# Side-chain changes in a minibinder against a bacterial histidine phosphatase

The starting design was a 74-residue minibinder that set two helices and their connecting loop against a bacterial histidine phosphatase family protein. Structures and outcomes alike were computed rather than measured, with each effect judged by comparing predicted interfaces.

Target sequence: MNRRLIVMRHAKSSWSDEKLGDHDRPLNERGKKEAPEVARRLVELGWLPERLLSSDSKRTRETWKRMKPIFEEEEEVPKVVWIPDFYHGGMDEVSDALIELDDEIAEVMVLGHNPGWEAIVAFLSGEPVTMTTANAALLEGEGDTWEEALEQGSWELVEVIRPKEL

Starting binder: QKVSDREFLLLAEDAVGDFDDEPSDEEYINWYNAFRAYSGFNEERLEFLRENASERAYEVLARAMKLAEEKAAQ

Here is the predicted structure of the unmutated complex.
């Protein structure tokens, strides 16, 4: 069974309010512009996730808020699961969440933070890449279950969407 | 020290990605002031980053701290 995983880092966030904790920092204006551009590119490529698994920080919630209308135009909006453990998470937290999905759900997006998100791409594909804000790495793998599919180095890195290149 | 060493490292590595273009001095200073306010950054933690973080994260923080100190001295 073929599987698709979109590993996306949140869009660019604001540093202008020193009184906010890190979890509460919103997107800046560039991030608000770039998030829907990445979503539009995903639609163009036919990468339409059935589930979004995301940390619950302000900047990931706002990244999704800006992407959602693009998927709504296609009538292909993923169900969203907010996962607090993704906020400082990486491969362990993402693996735990993916294994809990129904195995018929083969196309998933995970939205979170560095350094964990770069580590996920390196672990699954064996190809380390730099991921700046709003970058989305597109991975293809195989397995009848998520647990079987999540073998180190077994995923193909198909593309990294970088809004500055769009 | 407002956050643990582990949390400080994760915050630093995540923050460095916000500098995906060459930032202005003002962007460095704004970032440093915000990061210092919620993380508890200081010179001891800068040395911790030299030993434990990516070279990029260390260089961004070191530059931001230097620019902020230079501005405060004016």
């Amino acid at each position: 069974m073929n599987r698709r995983l979109i590993v996306m880092r949140h869009a660019k966030s604001s540093w202008s309010d020193e009184k906010l904790g890190d979890h509460d920092r919103p997107l800046n204006e560039r991030g608000k512009k770039e998030a829907p551009e990445v979503a539009r590119r995903l639609v163009e490529l036919g990468w339409l996730p059935e589930r979004l698994l995301s940390s619950d920080s302000k900047r990931t919630r706002e990244t999704w808020k800006r992407m959602k209308p693009i998927f709504e135009e296609e009538e292909e909006v993923p169900k969203v699961v907010w996962i607090p453990d993704f906020y400082h998470g990486g491969m362990d937290e993402v693996s735990d969440a993916l294994i809990e999905l129904d195995d018929e759900i083969a196309e998933v997006m995970v939205l979170g933070h560095n350094p964990g998100w770069e580590a996920i791409v390196a672990f699954l594909s064996g190809e380390p890449v730099t991921m700046t804000t709003a970058n989305a790495a597109l991975l293809e793998g195989e397995g009848d279950t998520w647990e079987e599919a999540l073998e180190q180095g077994s995923w193909e890195l198909v593309e990294v969407i970088r809004p500055k290149e769009l | 020290q407002k956050v643990s060493d582990r949390e400080f490292l994760l915050l630093a590595e995540d923050a460095v990605g916000d500098f995906d273009d060459e930032p202005s001095d003002e962007e460095y200073i704004n970032w440093y002031n915000a990061f210092r306010a919620y993380s508890g950054f200081n010179e001891e933690r800068l040395e911790f980053l030299r030993e434990n973080a990516s070279e990029r994260a260390y260089e961004v923080l070191a530059r931001a701290m230097k620019l902020a100190e230079e501005k405060a001295a004016q």

From binder helix 1, Asp14 formed salt bridges with target Arg9 and Arg59, Asp18 paired with target Arg25, and Leu10 and Leu11 rested against target His88. In the binder's loop, Asp20 and Asp21 met target Arg30 and Lys164. Helix 2 laid Trp31 and Tyr38 against target Trp15.

Each round altered the parent sequence, meaning the best design so far. Residues belong to the binder unless marked as the target's.

## Round 1: Leu10Gln/Ala15Asp

Leu10Gln/Ala15Asp left computed binding about level and was not kept. Gln10 exchanged packing against target Pro115 for a hydrogen bond to the backbone of target Asn114. Asp15 engaged target Ser13 and Arg25, while Asp18 lost its hydrogen bonds to target Ser13 and Trp15, so gains and losses may have cancelled.

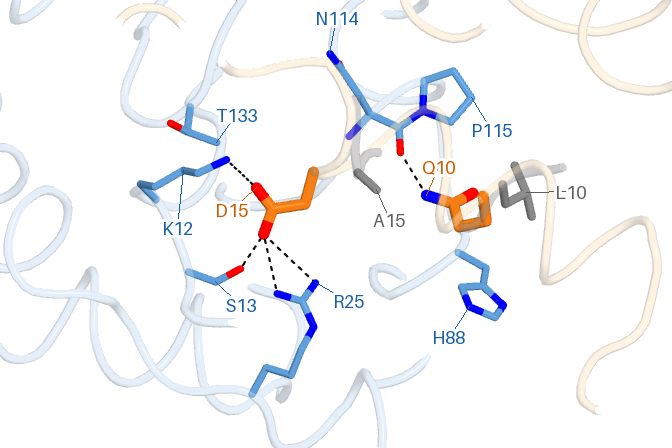
Leu10Gln/Ala15Asp near target Ser13, Arg25 and His88, with old side chains gray, new ones orange and target residues blue. In every panel, a dashed line is a polar contact in that particular model; a bond that most other predictions lack is treated as absent in the text.

## Round 2: Asp14Gln/Asp20Ser

Asp14Gln/Asp20Ser gave a poorer predicted binder. Both aspartates had formed salt bridges, which neutral replacements cannot do. Lost charge pairing was a plausible cause, but the variant could not be placed reliably.

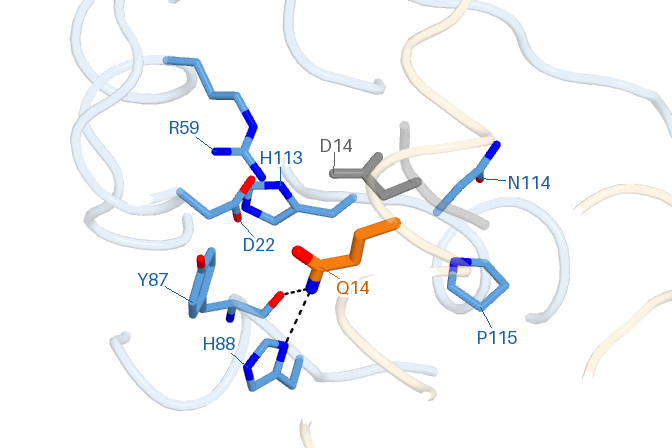
Asp14Gln with target Arg59, His113 and Asn114.

## Round 3: Glu7His/Asp20Trp

Computed binding went down with Glu7His/Asp20Trp. Glu7 had lain against target His88, and Asp20 had paired with target Lys12, Arg30 and Lys164. The new arrangement was too uncertain to show what either ring did.

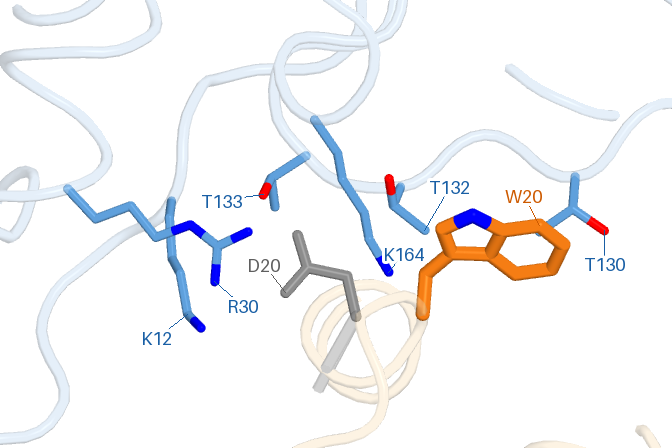
Asp20Trp with target Lys12, Arg30 and Lys164.

## Round 4: Asp20Phe

Asp20Phe alone was predicted to destabilize the complex. No dependable pose emerged, but the result suggested that this parent sequence relied on the salt bridges of Asp20.

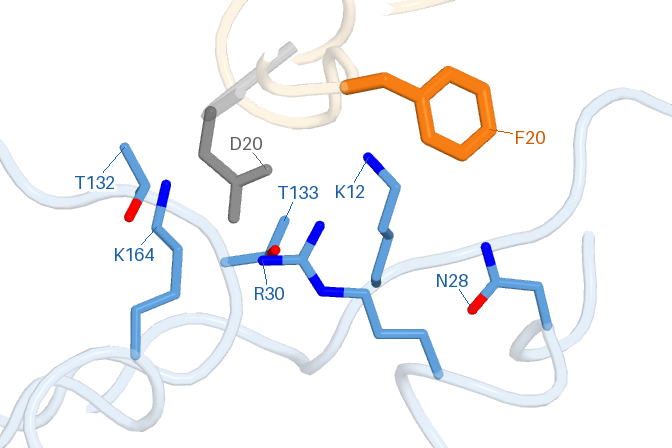
Asp20Phe, laid onto the earlier pose, near target Lys12, Arg30 and Lys164.

## Round 5: Leu11Ile/Trp31Phe

Leu11Ile/Trp31Phe raised computed binding sharply and became the parent sequence. Leu11 had contacted target Asp22 and His88, whereas Ile11 only grazed the histidine. Phe31 kept the packing against target Trp15, and Asp18 gained contacts with target Ser13, including a hydrogen bond to its backbone. The reshaped side chains may have let the binder settle better, though neither could be credited alone.

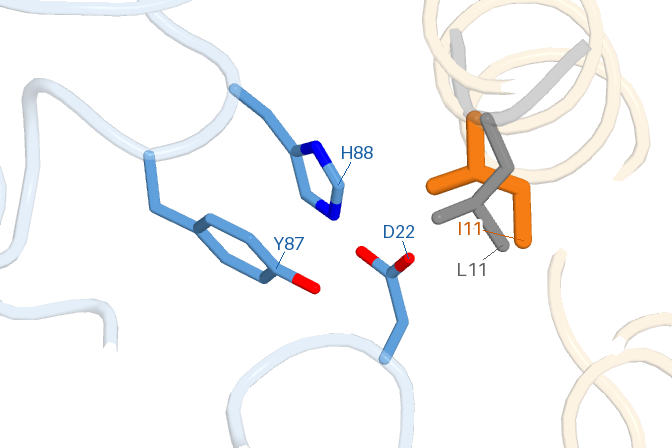
Leu11Ile with target Asp22, Tyr87 and His88.

## Round 6: Asp18Tyr/Asp21Gln

Asp18Tyr/Asp21Gln made a far poorer predicted binder. Asp18 had bonded with target Ser13, Trp15 and Arg25, and Asp21 with target Arg30. The variant's placement was uncertain, but losing both charges beside arginines probably hurt.

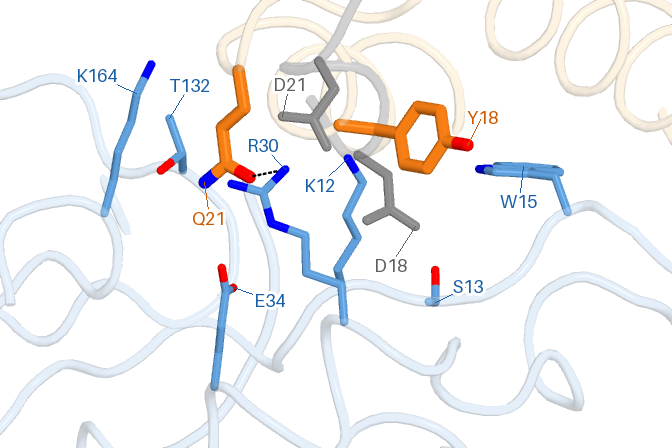
Asp18Tyr/Asp21Gln with target Ser13, Trp15 and Arg30.

## Round 7: Ile11Asn/Asp18Lys

With Ile11Asn/Asp18Lys, computed binding fell steeply. Asn11 lost the light touch on target His88, and the binder shifted, taking Lys18 to target Tyr87, His88 and His113 and breaking the salt bridges of Asp14. A positive side chain likely could not occupy the old site beside target Arg25.

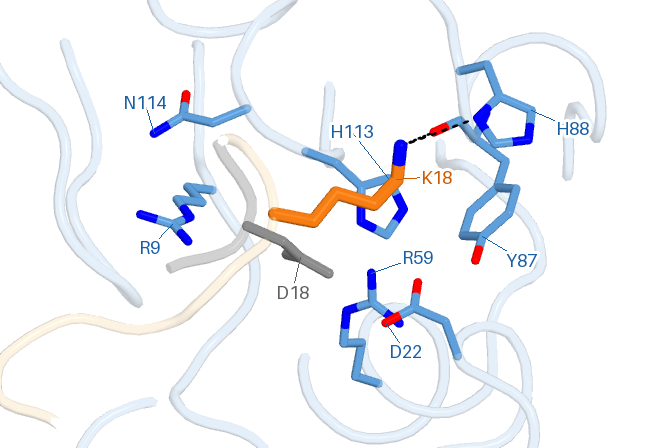
Asp18Lys near target Tyr87, His88 and His113, with the old binder laid onto the new pose.

## Round 8: Asp20Phe

Asp20Phe, now on the newer parent sequence, made little difference to computed binding and was not kept. Phe20 gave up a salt bridge to target Lys164 and lay against target Thr130 and Thr132, while Glu27 paired with target Lys12. Asp20 had been less engaged here than in round 4, which may explain why the same change cost less.

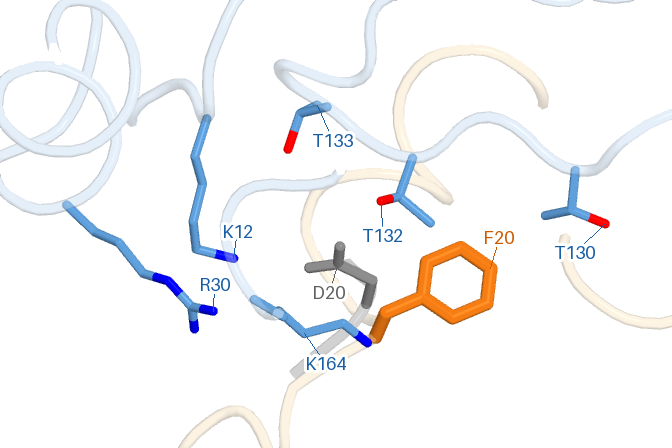
Asp20Phe with target Thr130, Thr132 and Lys164.

## Round 9: Phe31Trp/Asn33Lys

Phe31Trp/Asn33Lys was predicted to destabilize the complex greatly. Position 31 still met target Trp15, position 33 still brushed target Glu18, and Asp18 lost its packing against target Ser13. These small differences did not explain the drop, although round 5 had also hinted that tryptophan suited position 31 less well.

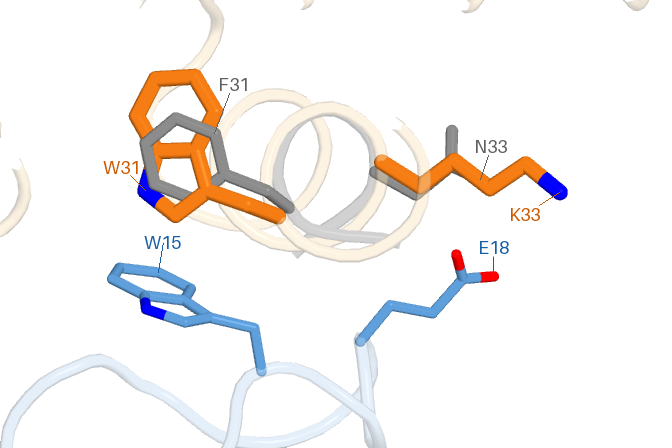
Phe31Trp/Asn33Lys with target Trp15 and Glu18.

## Round 10: Tyr38Asn

Tyr38Asn was predicted to stabilize the complex and was carried forward. The tyrosine had leaned on target Trp15, Gly21 and Asp22, hydrogen bonding to the last. Asn38 kept the glycine contact and bonded to the backbone of target Glu18 and Leu20. A short amide apparently matched this loop's main chain better than a large ring.

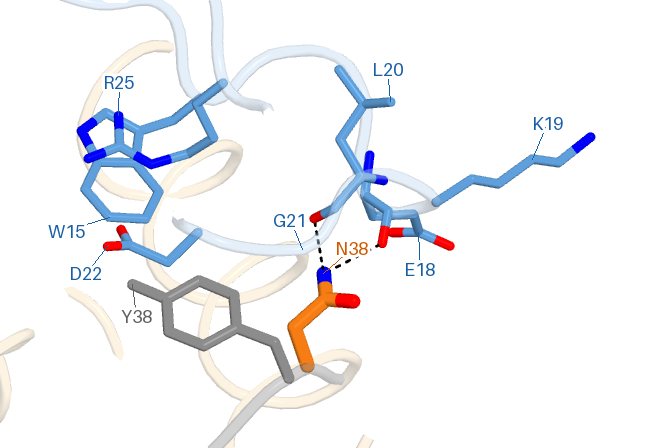
Tyr38Asn with target Glu18, Leu20 and Gly21.

## Round 11: Leu10Tyr/Glu27Tyr

Leu10Tyr/Glu27Tyr lowered computed binding by a wide margin. Tyr10 met target His88 and Pro115 as leucine had, and position 27 moved from grazing target Lys12 to grazing target Trp15. Ile11, Asp14 and Asp18 each lost a contact, suggesting that the added bulk disturbed helix 1.

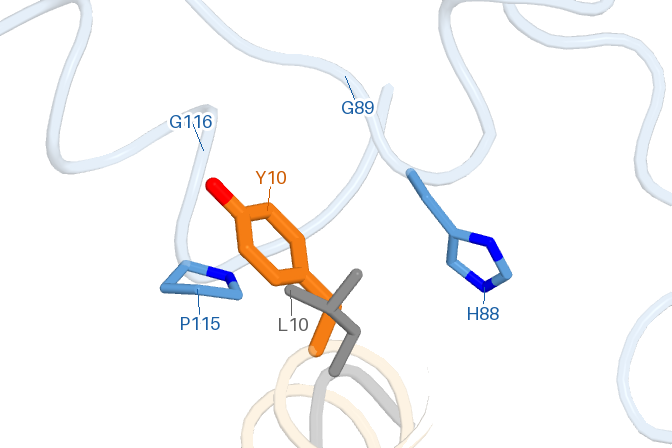
Leu10Tyr with target His88 and Pro115.

## Round 12: Asn30Asp/Phe31Leu

Asn30Asp/Phe31Leu was a better predicted binder and took over as the parent sequence. Both positions kept their partners, target Trp15 and Ser16 for Asp30 and target Trp15 for Leu31. Phe35 now reached that tryptophan too, and Asp20 regained salt bridges to target Lys12 and Lys164. The smaller leucine may have made room, but its effect was not separated from that of Asp30.

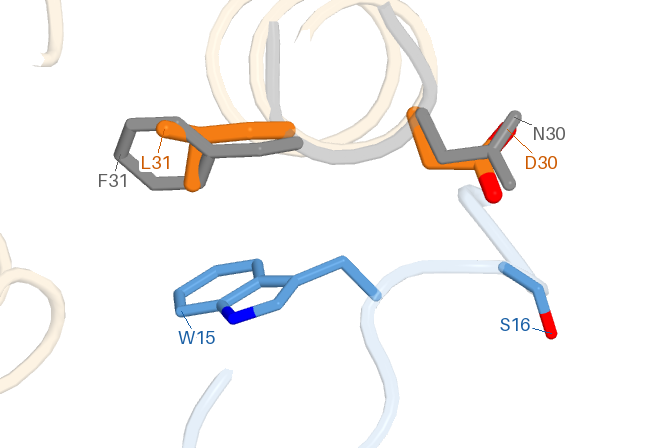
Asn30Asp/Phe31Leu with target Trp15 and Ser16.

## Round 13: Ile11Arg/Asp18Thr

Ile11Arg/Asp18Thr reduced computed binding. Arg11 touched target Asp22 but no longer target His88. Thr18 lay by target Glu118, Thr130 and Thr132, away from the aspartate's site at target Ser13 and Arg25. A hydroxyl seemed a poor substitute for the carboxylate.

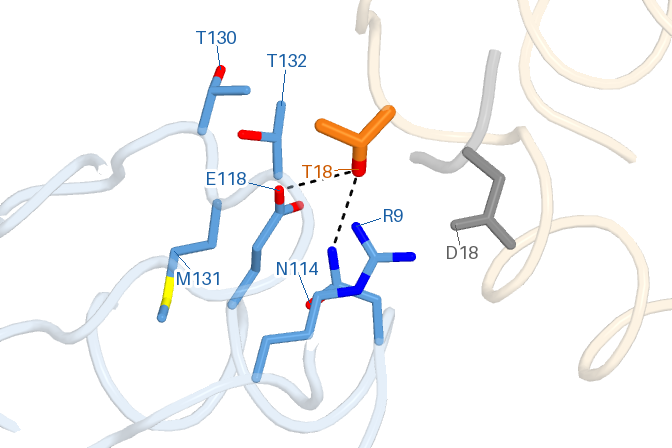
Asp18Thr near target Glu118, Thr130 and Thr132, with the old binder laid onto the new pose.

## Round 14: Arg6Thr

Predicted binding was essentially unchanged by Arg6Thr, so the parent sequence stayed. Arg6 had only skimmed target His88 and Thr6 found no lasting partner, as might be expected at the edge of an interface.

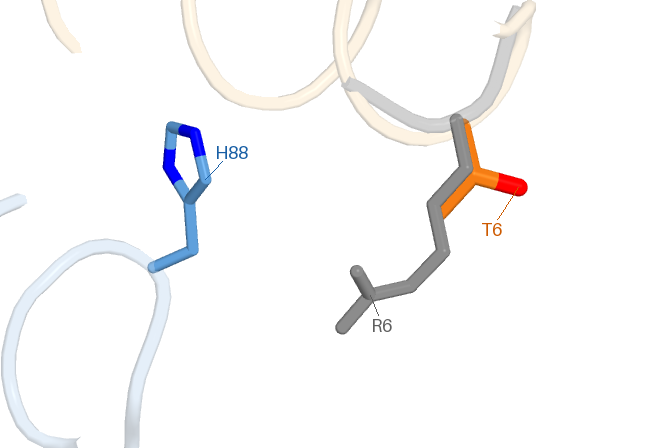
Arg6Thr with target His88.

## Round 15: Asp14Met

Asp14Met was predicted to destabilize the complex severely. The aspartate had bridged target Arg9 and Arg59 and hydrogen bonded to target His10, His113 and the backbone of target Asn114. Methionine merely rested against target Tyr87, His88 and His113. This basic pocket appeared to need an anion.

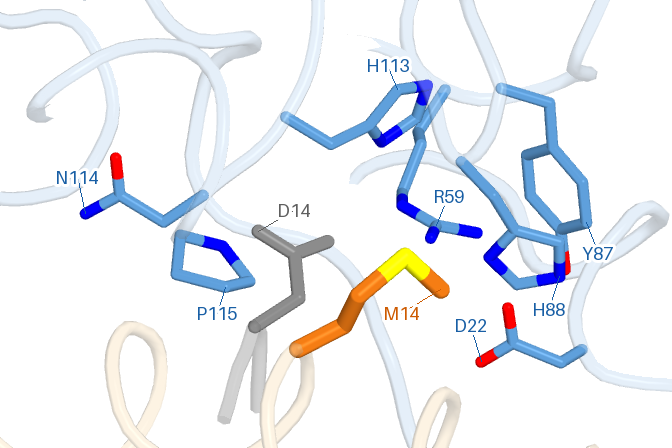
Asp14Met with target Arg59, Tyr87, His88 and His113.

## Round 16: Asp18Glu/Asn38Gln

Asp18Glu/Asn38Gln yielded a poorer predicted binder. Each side chain grew by one methylene. Glu18 kept its bonds to target Ser13 and Arg25 but lost the hydrogen bond to target Trp15, and Gln38 lost that to the backbone of target Leu20. Length therefore seemed to matter at one or both positions.

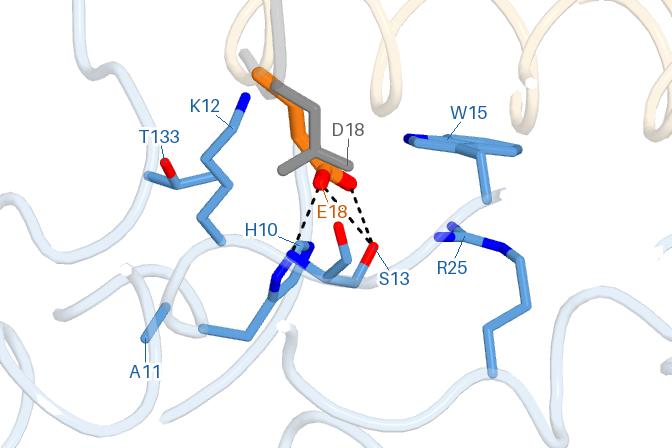
Asp18Glu with target Ser13, Trp15 and Arg25.

## Round 17: Asp21Tyr

Computed binding declined with Asp21Tyr. Tyrosine still touched target Arg30 and hydrogen bonded to target Lys12, but that apparently did not repay the lost salt bridge to the arginine and the loosened hold of Asp18 on target Ser13.

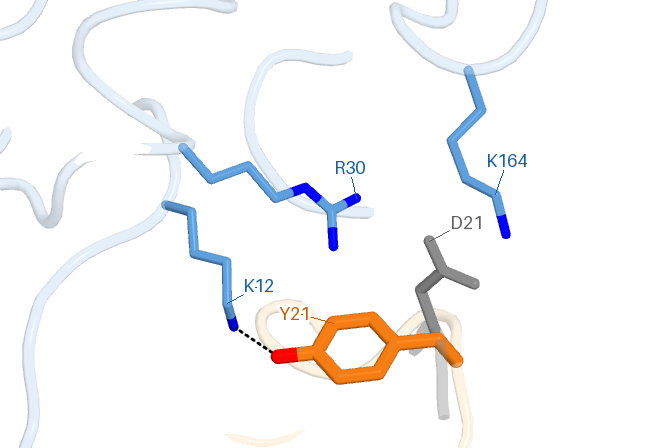
Asp21Tyr with target Lys12, Arg30 and Lys164.

## Round 18: Asp14Trp

Asp14Trp produced a much poorer predicted binder. The aspartate's polar network gave way to packing against target His88 and Pro115, and the binder moved, pulling Leu10 off those same residues. The indole was probably too large for the pocket as well as uncharged.

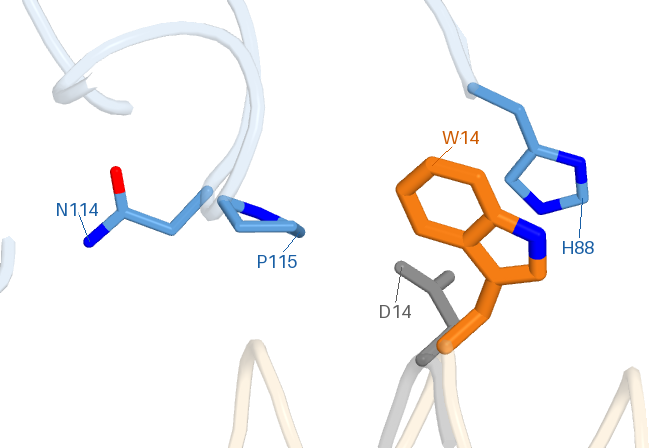
Asp14Trp near target His88 and Pro115, with the old binder laid onto the new pose.

## Round 19: Arg6His/Gly17Glu

Arg6His/Gly17Glu sent computed binding far down. His6 made no steady contact, like the tolerated Thr6, so Glu17 was the likelier cause. Glycine had bonded through its backbone to target Thr133. Glutamate pressed against target Arg9 and approached the like-charged target Glu118, while Asp18 lost its bridge to target Arg25.

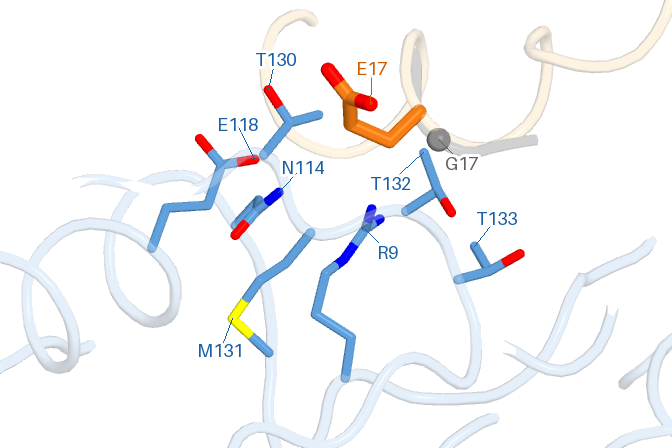
Gly17Glu with target Arg9, Glu118 and Thr133.

## The final design

The best design was that of round 12, a far better predicted binder than the start. It carried Leu11Ile/Asn30Asp/Trp31Leu/Tyr38Asn, and its interface was predicted with confidence.

Final binder: QKVSDREFLLIAEDAVGDFDDEPSDEEYIDLYNAFRANSGFNEERLEFLRENASERAYEVLARAMKLAEEKAAQ

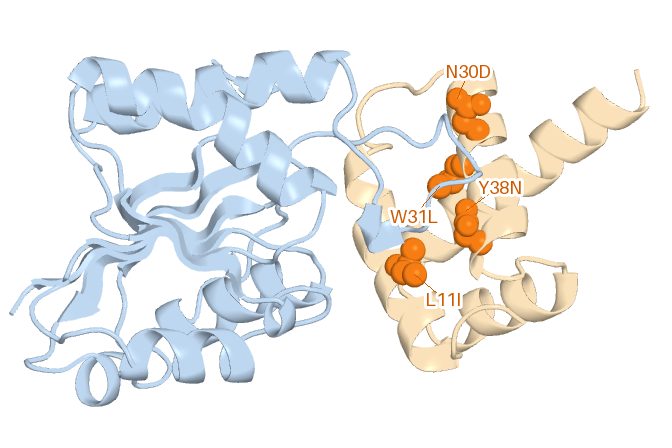
The final complex, with the target pale blue, the binder pale orange and side chains that differ from the start as orange spheres.

## What this target wants from a binder

The predictions favored two aspartate anchors on helix 1: Asp14 between target Arg9 and Arg59, and Asp18 beside target Ser13, Trp15 and Arg25. Every variant that replaced either fared worse, even one with glutamate at position 18. In the loop, aspartate was preferred to tyrosine at position 21, facing target Arg30, whereas the need for Asp20 depended on the surrounding sequence.

The predicted gains came from around these anchors. The favored combination had aliphatic side chains at positions 10 and 11 against target His88, Asp30 and a modest hydrophobic residue at 31 against target Trp15, and a short amide at 38 to bond with the target's loop backbone. The predictions argued against neutral or positive anchors and, less firmly because those changes came in pairs, against large rings at positions 10 and 31 or glutamate in place of Gly17.